# Designing a nanobody against bacterial adenylate kinase

The target is bacterial adenylate kinase: MYLIILGPPGAGKGTQSVLIAQKLGIKHLSTGEILRQAVTESTTLGLKAKEVMDSGNLVSDDIMIGIIKEAISDESAKKGFILDGFPRTIQQAEELDKIMDSLGYSSARVINITLDDNELIRRMLGRGRKDDTAETIKNRLNVYKEQTAPVKEHYSKKSAVFDIYGIGSINEINDRILEVLK

The starting nanobody, numbered sequentially like the target, is: QVQLQESGGGLVQAGGSLRLSCAASERIDSFYAMGWFRQGPGKEREFAAAIRLRDGSTYYADSVKGRFTISRDNDKNTVYLQMNSLKPDDTAVYYCAARFYATGWGVDFEDEYDYWGQGTQVTVSS

Predicted complex (target, then binder):
């Protein structure tokens, strides 16, 4: 089983992805851990990523896609995985599909944790950034939605998106996720 | 795997102080940021404080600003949270978190953190 987890900031994606991986006996593929391992092992792409990060820049799609390809090509990924933090762009999503097809994996399913806009704003207002207002947070939420819409639409064409109501206890949300994966 | 271990929690009287420690199994100067999140009884987990490890910039939730100070010791691979003027509302499980790289989202977004400790209980009695 091959999963992608999506959701807005504050949705609890990381907590749920770890629980899903444990319950299904599949690998939790954190983008940050994958990148760290590539750097620690001094892979060609890990060293390129390190150079970009040391310069204070964001790692490009091309570098990130290559690092993800290396991670999911590993033997330990064959039993299944949940991707946390990737894909974030339509380019990343399209390249992930090509990589998975070339490895003989079935198509990924997308778990999309949803919250209504008022709940998201409420959760984000308590974070203490000096320049955060309800309007500033609302704008950042809209940017998030615009960035993720192409990714979600890409997988919706394959009937692969499962919207999960993200209000409740950790266990209640996890039970909703596991129910749709039956 | 990066492991984070919190310590320094406990019971304290209102107005008192505690210092939390978070020891990492890897060099902390390789991370983009480390921070503290807390979960009070019946509440959702919320941001408390963070430090960017490249330049030492610090960030605080409004609820703790002026009372809490985050700091680091690179030689000990440890981040600290000094908590002064503690209030009963500060009662929570405090989680250390670490994040390997910048994603375009601020250090206060918990979903961008890759590694989490198991948490340490802080209880502030009135």
């Amino acid at each position: 089983m091959y999963l992608i987890i999506l959701g807005p900031p504050g949705a609890g994606k990381g907590t749920q992805s770890v629980l899903i991986a444990q319950k299904l006996g599949i690998k939790h593929l954190s983008t940050g851990e994958i990148l760290r391992q590539a750097v620690t092992e001094s892979t060609t792409l890990g060293l390129k990523a390190k150079e970009v990060m040391d310069s204070g820049n964001l790692v490009s799609d091309d570098i990130m896609i290559g690092i993800i390809k290396e991670a999911i090509s590993d033997e330990s990924a064959k039993k299944g995985f949940i991707l946390d933090g990737f894909p974030r762009t339509i380019q990343q999503a399209e390249e992930l599909d090509k990589i998975m097809d070339s490895l003989g994996y079935s198509s990924a399913r997308v778990i999309n944790i949803t919250l209504d806009d008022n709940e998201l704003i409420r959760r984000m207002l308590g974070r203490g950034r000096k320049d955060d207002t309800a309007e500033t947070i609302k704008n950042r939420l809209n940017v998030y939605k615009e960035q993720t819409a192409p990714v979600k639409e890409h997988y919706s064409k394959k009937s692969a998106v499962f919207d999960i109501y993200g209000i409740g206890s950790i266990n209640e949300i996890n039970d909703r996720i596991l129910e749709v994966l039956k | 795997q990066v492991q984070l271990q919190e310590s320094g929690g406990g019971l304290v009287q209102a107005g008192g102080s505690l210092r939390l420690s978070c020891a990492a199994s890897e060099r902390i100067d390789s991370f983009y940021a480390m921070g503290w999140f807390r979960q009070g009884p019946g509440k959702e987990r919320e941001f408390a404080a963070a430090i960017r490890l490249r330049d030492g910039s610090t960030y605080y939730a409004d609820s703790v600003k002026g009372r809490f100070t985050i700091s680091r010791d690179n030689d000990k691979n440890t981040v600290y949270l000094q908590m002064n003027s503690l209030k009963p509302d500060d009662t929570a499980v405090y989680y250390c978190a670490a994040r390997f790289y910048a994603t375009g989202w601020g250090v206060d977004f918990e979903d961008e953190y890759d590694y989490w400790g198991q948490g340490t209980q802080v209880t502030v009695s009135s």

The structures here are computed rather than measured, so read every effect on binding as a prediction.

## CDR3 and CDR1 contacts

What happens when the binder takes D108G and Y115R in CDR3? Asp108 makes a backbone hydrogen bond to target Arg127, rests against Arg129 and sits near the like-charged Asp132. Binder Tyr115 hydrogen-bonds to target Glu33 and Arg36.

Result: The mutant ranks far worse than the start, which remains the baseline. No reliable binding pose emerges. Glycine may loosen the loop, or arginine may repel target Arg36.

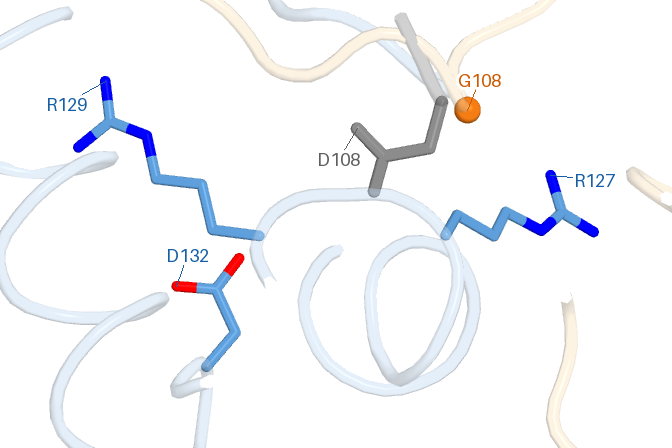
D108G beside target Arg127, Arg129 and Asp132, with the old side chain gray, the new one orange and target residues blue. The close-ups each come from a single predicted structure, whose polar contacts are dashed; only those that persist from model to model count as bonds in the text.

What does F100S do alone? The binder's Phe100, in CDR3, lies against target Gly32, Leu35, Arg36, Val39 and Met53.

Result: It ranks far worse and cannot be placed with confidence. Serine is probably too small and polar to cover this largely hydrophobic patch.

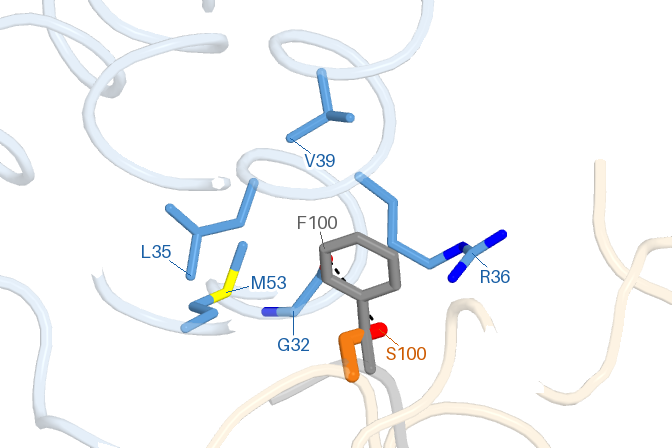
F100S with target Gly32, Leu35, Arg36, Val39 and Met53.

How do E26Q and D111I fare together? Binder Glu26, in CDR1, forms a salt bridge with target Arg36. CDR3's Asp111 forms one with target Lys13 and hydrogen-bonds to the backbone of Gly10 and Ala11.

Result: The pair ranks far worse, leaving the pose uncertain. Losing both charges may matter, as may putting isoleucine against polar backbone groups.

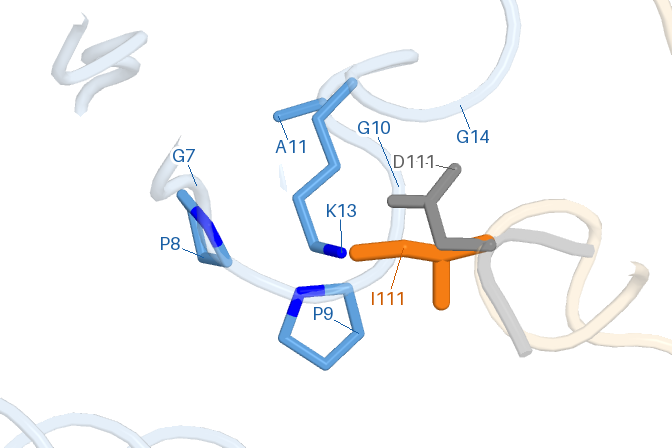
D111I near target Gly10, Ala11 and Lys13.

What if F100R and Y115D replace binder rings with charges? Phe100 covers the target's Leu35 patch, while Tyr115 leans on target Glu33.

Result: This mutant also ranks far worse, with no dependable model of the complex. Arginine likely suits the hydrophobic patch poorly, and aspartate could repel target Glu33.

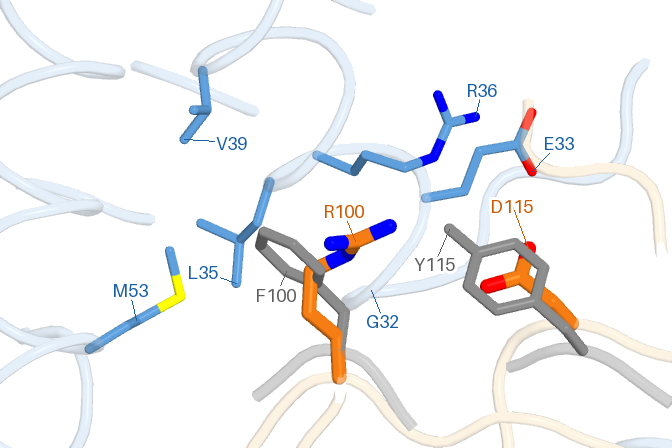
F100R and Y115D with target Glu33, Leu35, Arg36 and Met53.

## Between the target's glycine-rich loop and Gln147

What follows from W105Y and D111T in CDR3? Trp105 touches target Pro9, Arg140 and Tyr144, while Asp111 holds the target's glycine-rich loop and Lys13.

Result: The mutant ranks better and becomes the baseline. In a shifted pose, Tyr105 meets target Val143 and hydrogen-bonds to Gln147, while Thr111 nestles against target Pro8, Pro9 and Lys13. The binder's framework joins in: Glu44 touches target Gly10, Arg45 hydrogen-bonds to target Thr15, and Glu46 pairs with target Arg127. These gains may outweigh the lost Lys13 salt bridge, though neither substitution can be credited alone.

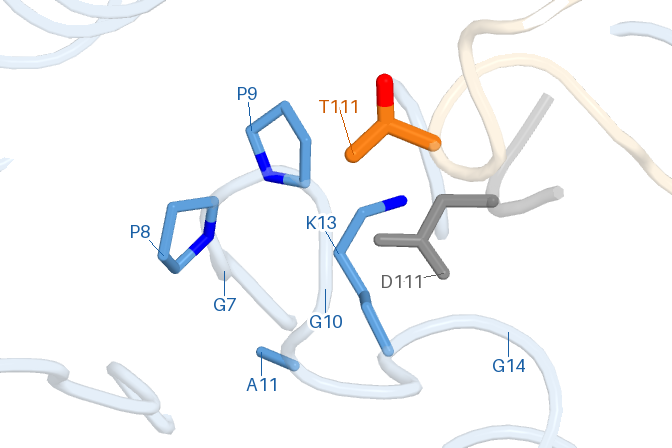
D111T beside target Pro8, Pro9 and Lys13.

How does CDR3 respond to T103S and Y105L? Thr103 only grazes target Leu58 and Arg88, whereas Tyr105 engages target Val143 and Gln147.

Result: The ranking is about level, so the baseline stays. Ser103 remains peripheral, and Leu105 just brushes target Arg88 and Gln147. The tyrosine's hydrogen bond therefore seems dispensable.

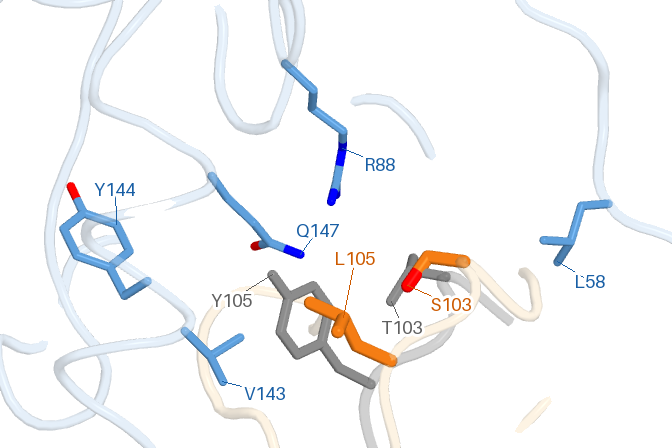
Y105L and T103S with target Leu58, Arg88, Val143 and Gln147.

What about T111W, which puts a large ring where the binder's threonine meets target Pro8, Pro9 and Lys13?

Result: Tryptophan ranks worse. It keeps target Pro9, reaches Val143 and Tyr144, and hydrogen-bonds to Gln147, but leaves Pro8 and Lys13. Binder Asp114 also loses its hydrogen bond to target Ser30, suggesting that the bulk unsettles nearby CDR3 residues.

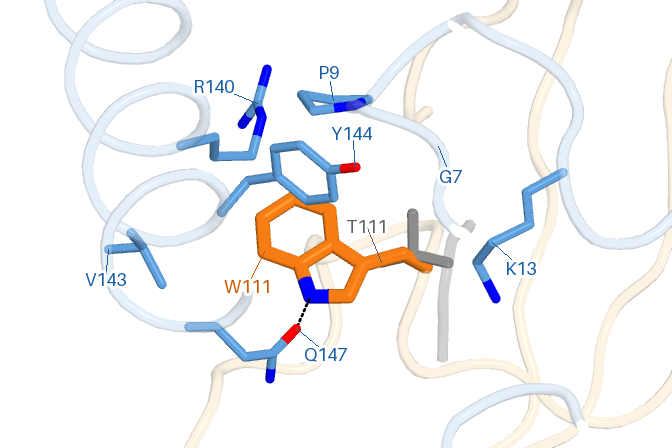
T111W among target Pro9, Lys13, Val143, Tyr144 and Gln147.

Where does Y105W with E112D land? Binder Tyr105 contacts target Val143 and Gln147, and CDR3's Glu112 forms a salt bridge with target Arg88.

Result: It ranks far worse. Trp105 returns to target Pro9, Arg140 and Tyr144, and Asp112 keeps the bridge. The pose shifts, however, costing the framework its contacts from Glu44 to target Gly10 and from Glu46 to target Arg127. Binder Tyr101 also loses a hydrogen bond to target Thr31. The larger ring or the shorter acid may pull the binder out of position.

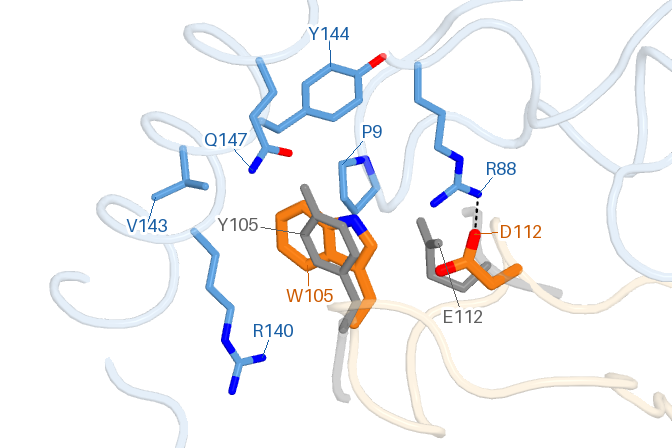
Y105W and E112D with target Pro9, Arg88, Arg140 and Tyr144.

## Around target Pro9 and Ser30

What is the effect of F109W and E110K in CDR3? Phe109 rests on target Pro9 and Arg140. Binder Glu110 touches target Gly10 and hydrogen-bonds to the Gly12 backbone.

Result: Together they rank worse. Trp109 keeps the same partners, but Lys110 finds no lasting contact, and the framework's links to target Gly10, Thr15 and Arg127 disappear. Backbone amides in such loops often welcome negative charge, so lysine is a plausible cause, although the larger ring may contribute.

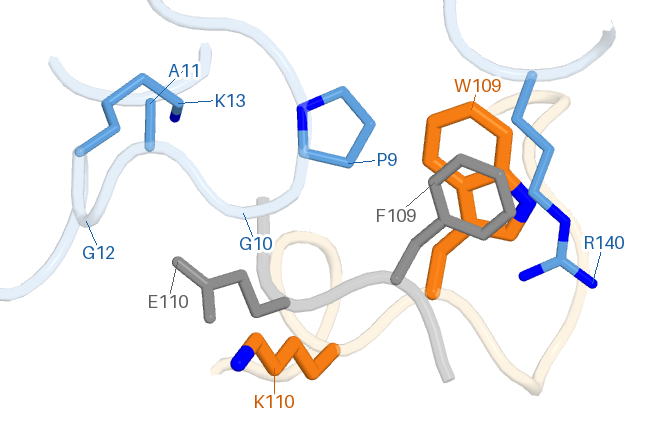
F109W and E110K near target Pro9, Gly10, Gly12 and Arg140.

How does D114L compare? Asp114, in CDR3, hydrogen-bonds to target Ser30 and the backbone of Gly32.

Result: Leucine ranks far worse, and no trustworthy pose is found. Its side chain cannot form hydrogen bonds, which suggests that the aspartate is a polar anchor.

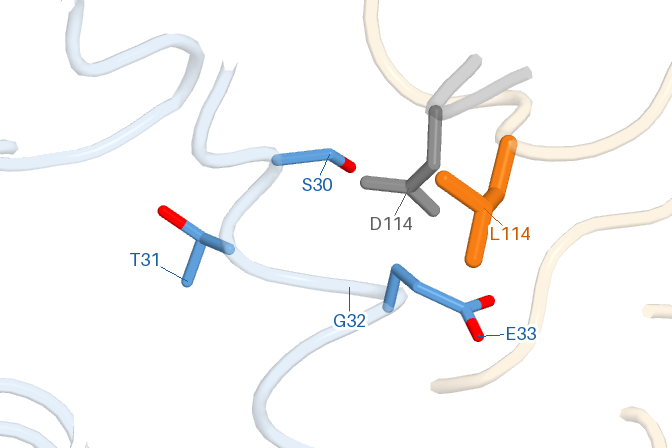
D114L with target Ser30, Thr31, Gly32 and Glu33.

What does E110D change? It keeps the charge but shortens the binder side chain that reaches target Gly10 and Gly12.

Result: The mutant ranks better, and E110D joins the baseline. Asp110 sits against target Pro9 and hydrogen-bonds to the Gly10 backbone, although binder Tyr105 loses touch with target Val143 in this model. The shorter acid may fit the loop more snugly, with less flexibility to give up.

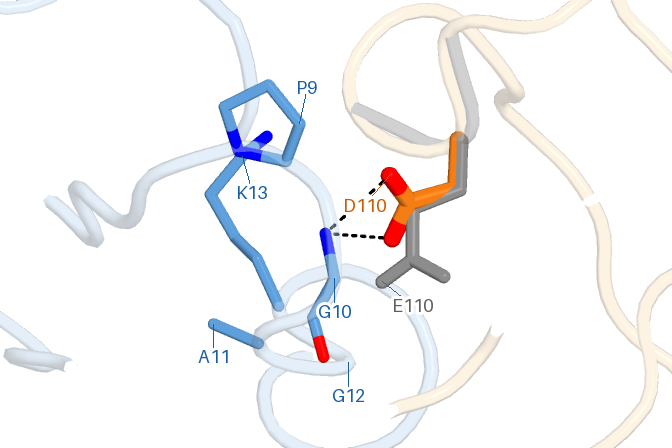
E110D beside target Pro9, Gly10 and Gly12.

## The CDR1 edge and the body of CDR3

What do E26I and S30T do in CDR1? Glu26 now only skims target Arg36, and the binder's own Ser30 has no consistent partner.

Result: The rank hardly moves, and the baseline is kept. Ile26 stays marginal, Thr30 meets target Arg36, and binder Asp114 loses its packing against target Ser30. This edge appears tolerant of change.

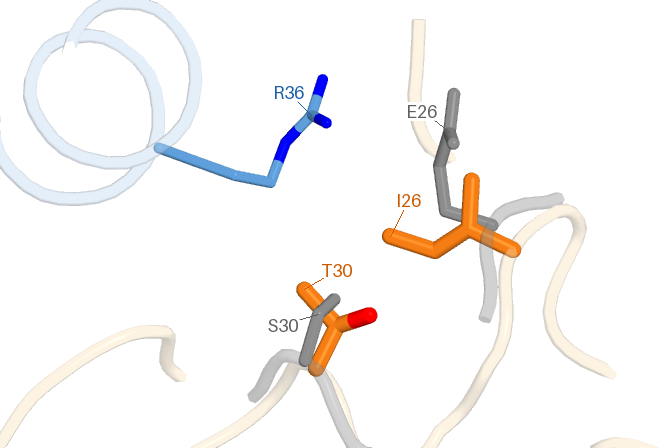
E26I and S30T with target Arg36.

And if E26I comes with F109L instead? Binder Glu26 lies at the fringe of target Arg36, while Phe109 contacts target Pro9 and Arg140.

Result: This pair ranks better, and both substitutions are carried forward. Ile26 still only brushes target Arg36, and Leu109 retains just target Pro9. The preceding mutant hints that F109L matters more, but does not isolate it, and the contacts do not explain the gain.

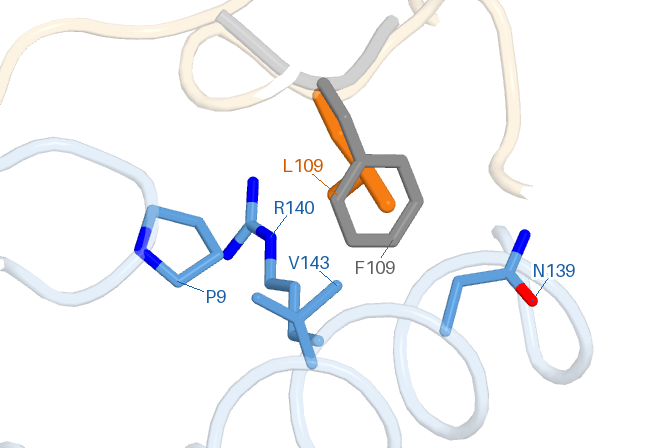
F109L near target Pro9, Asn139, Arg140 and Val143.

How do T103V and L109T fare? Binder Thr103 makes glancing contact with target Leu58 and Arg88, and Leu109 lies on target Pro9.

Result: The mutant ranks far worse, without a convincing pose. Threonine may be too short and polar to cover the proline, though valine's lack of a hydroxyl at 103 could also matter.

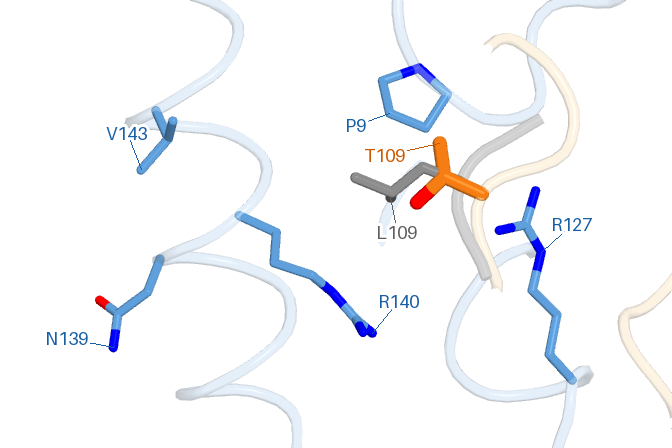
L109T with target Pro9, Arg127 and Arg140.

What comes of Y101F with D110L? CDR3's Tyr101 hydrogen-bonds to target Thr31 and fits against Gly32, Leu35, Met53 and Met64. Binder Asp110 engages target Pro9 and Gly10.

Result: They rank far worse, and the binder's placement becomes uncertain. Each substitution removes a hydrogen-bonding group, so either or both could be responsible.

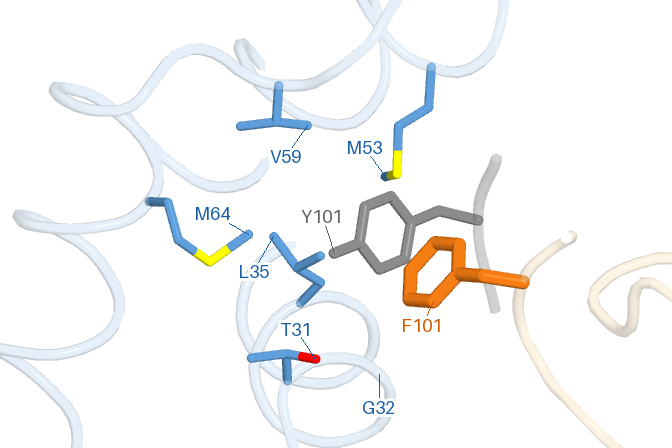
Y101F among target Thr31, Leu35, Met53 and Met64.

## The whole interface

The best design carries E26I, W105Y, F109L, E110D and D111T. It ranks far better than the start, and its interface is predicted with confidence.

Its sequence is: QVQLQESGGGLVQAGGSLRLSCAASIRIDSFYAMGWFRQGPGKEREFAAAIRLRDGSTYYADSVKGRFTISRDNDKNTVYLQMNSLKPDDTAVYYCAARFYATGYGVDLDTEYDYWGQGTQVTVSS

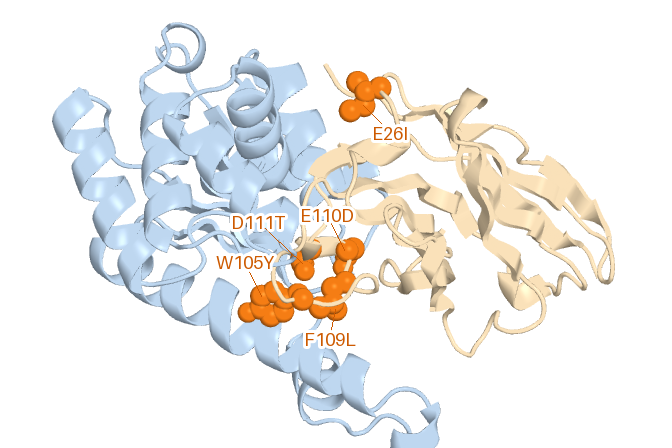
The final complex, with the target pale blue, the binder pale orange and side chains that differ from the start as orange spheres.

The predictions favor a binder led by CDR3. Aromatic Phe100 and Tyr101 cover the target's Leu35 and Met53 patch, with the tyrosine hydrogen-bonded to target Thr31. Nearby, Asp114 supplies hydrogen bonds to target Ser30 and Gly32, and Tyr115 to target Glu33. At the target's glycine-rich loop, the preferred binder residues are a hydrophobic leucine at 109, a short acid at 110 and a compact threonine at 111.

Binder Glu112 pairs with target Arg88, while framework Glu44 and Arg45 add support at target Gly10, Arg123 and Thr15. Binder Tyr105 ends up against target Val143 and hydrogen-bonded to Glu146, though leucine also seems tolerated at 105.

The predictions argue most directly against serine at binder position 100, tryptophan at 111 and leucine at 114. With less certainty, since these came in pairs, they also discourage a charge at 100 or 115, threonine at 109, and a basic or hydrophobic residue at 110.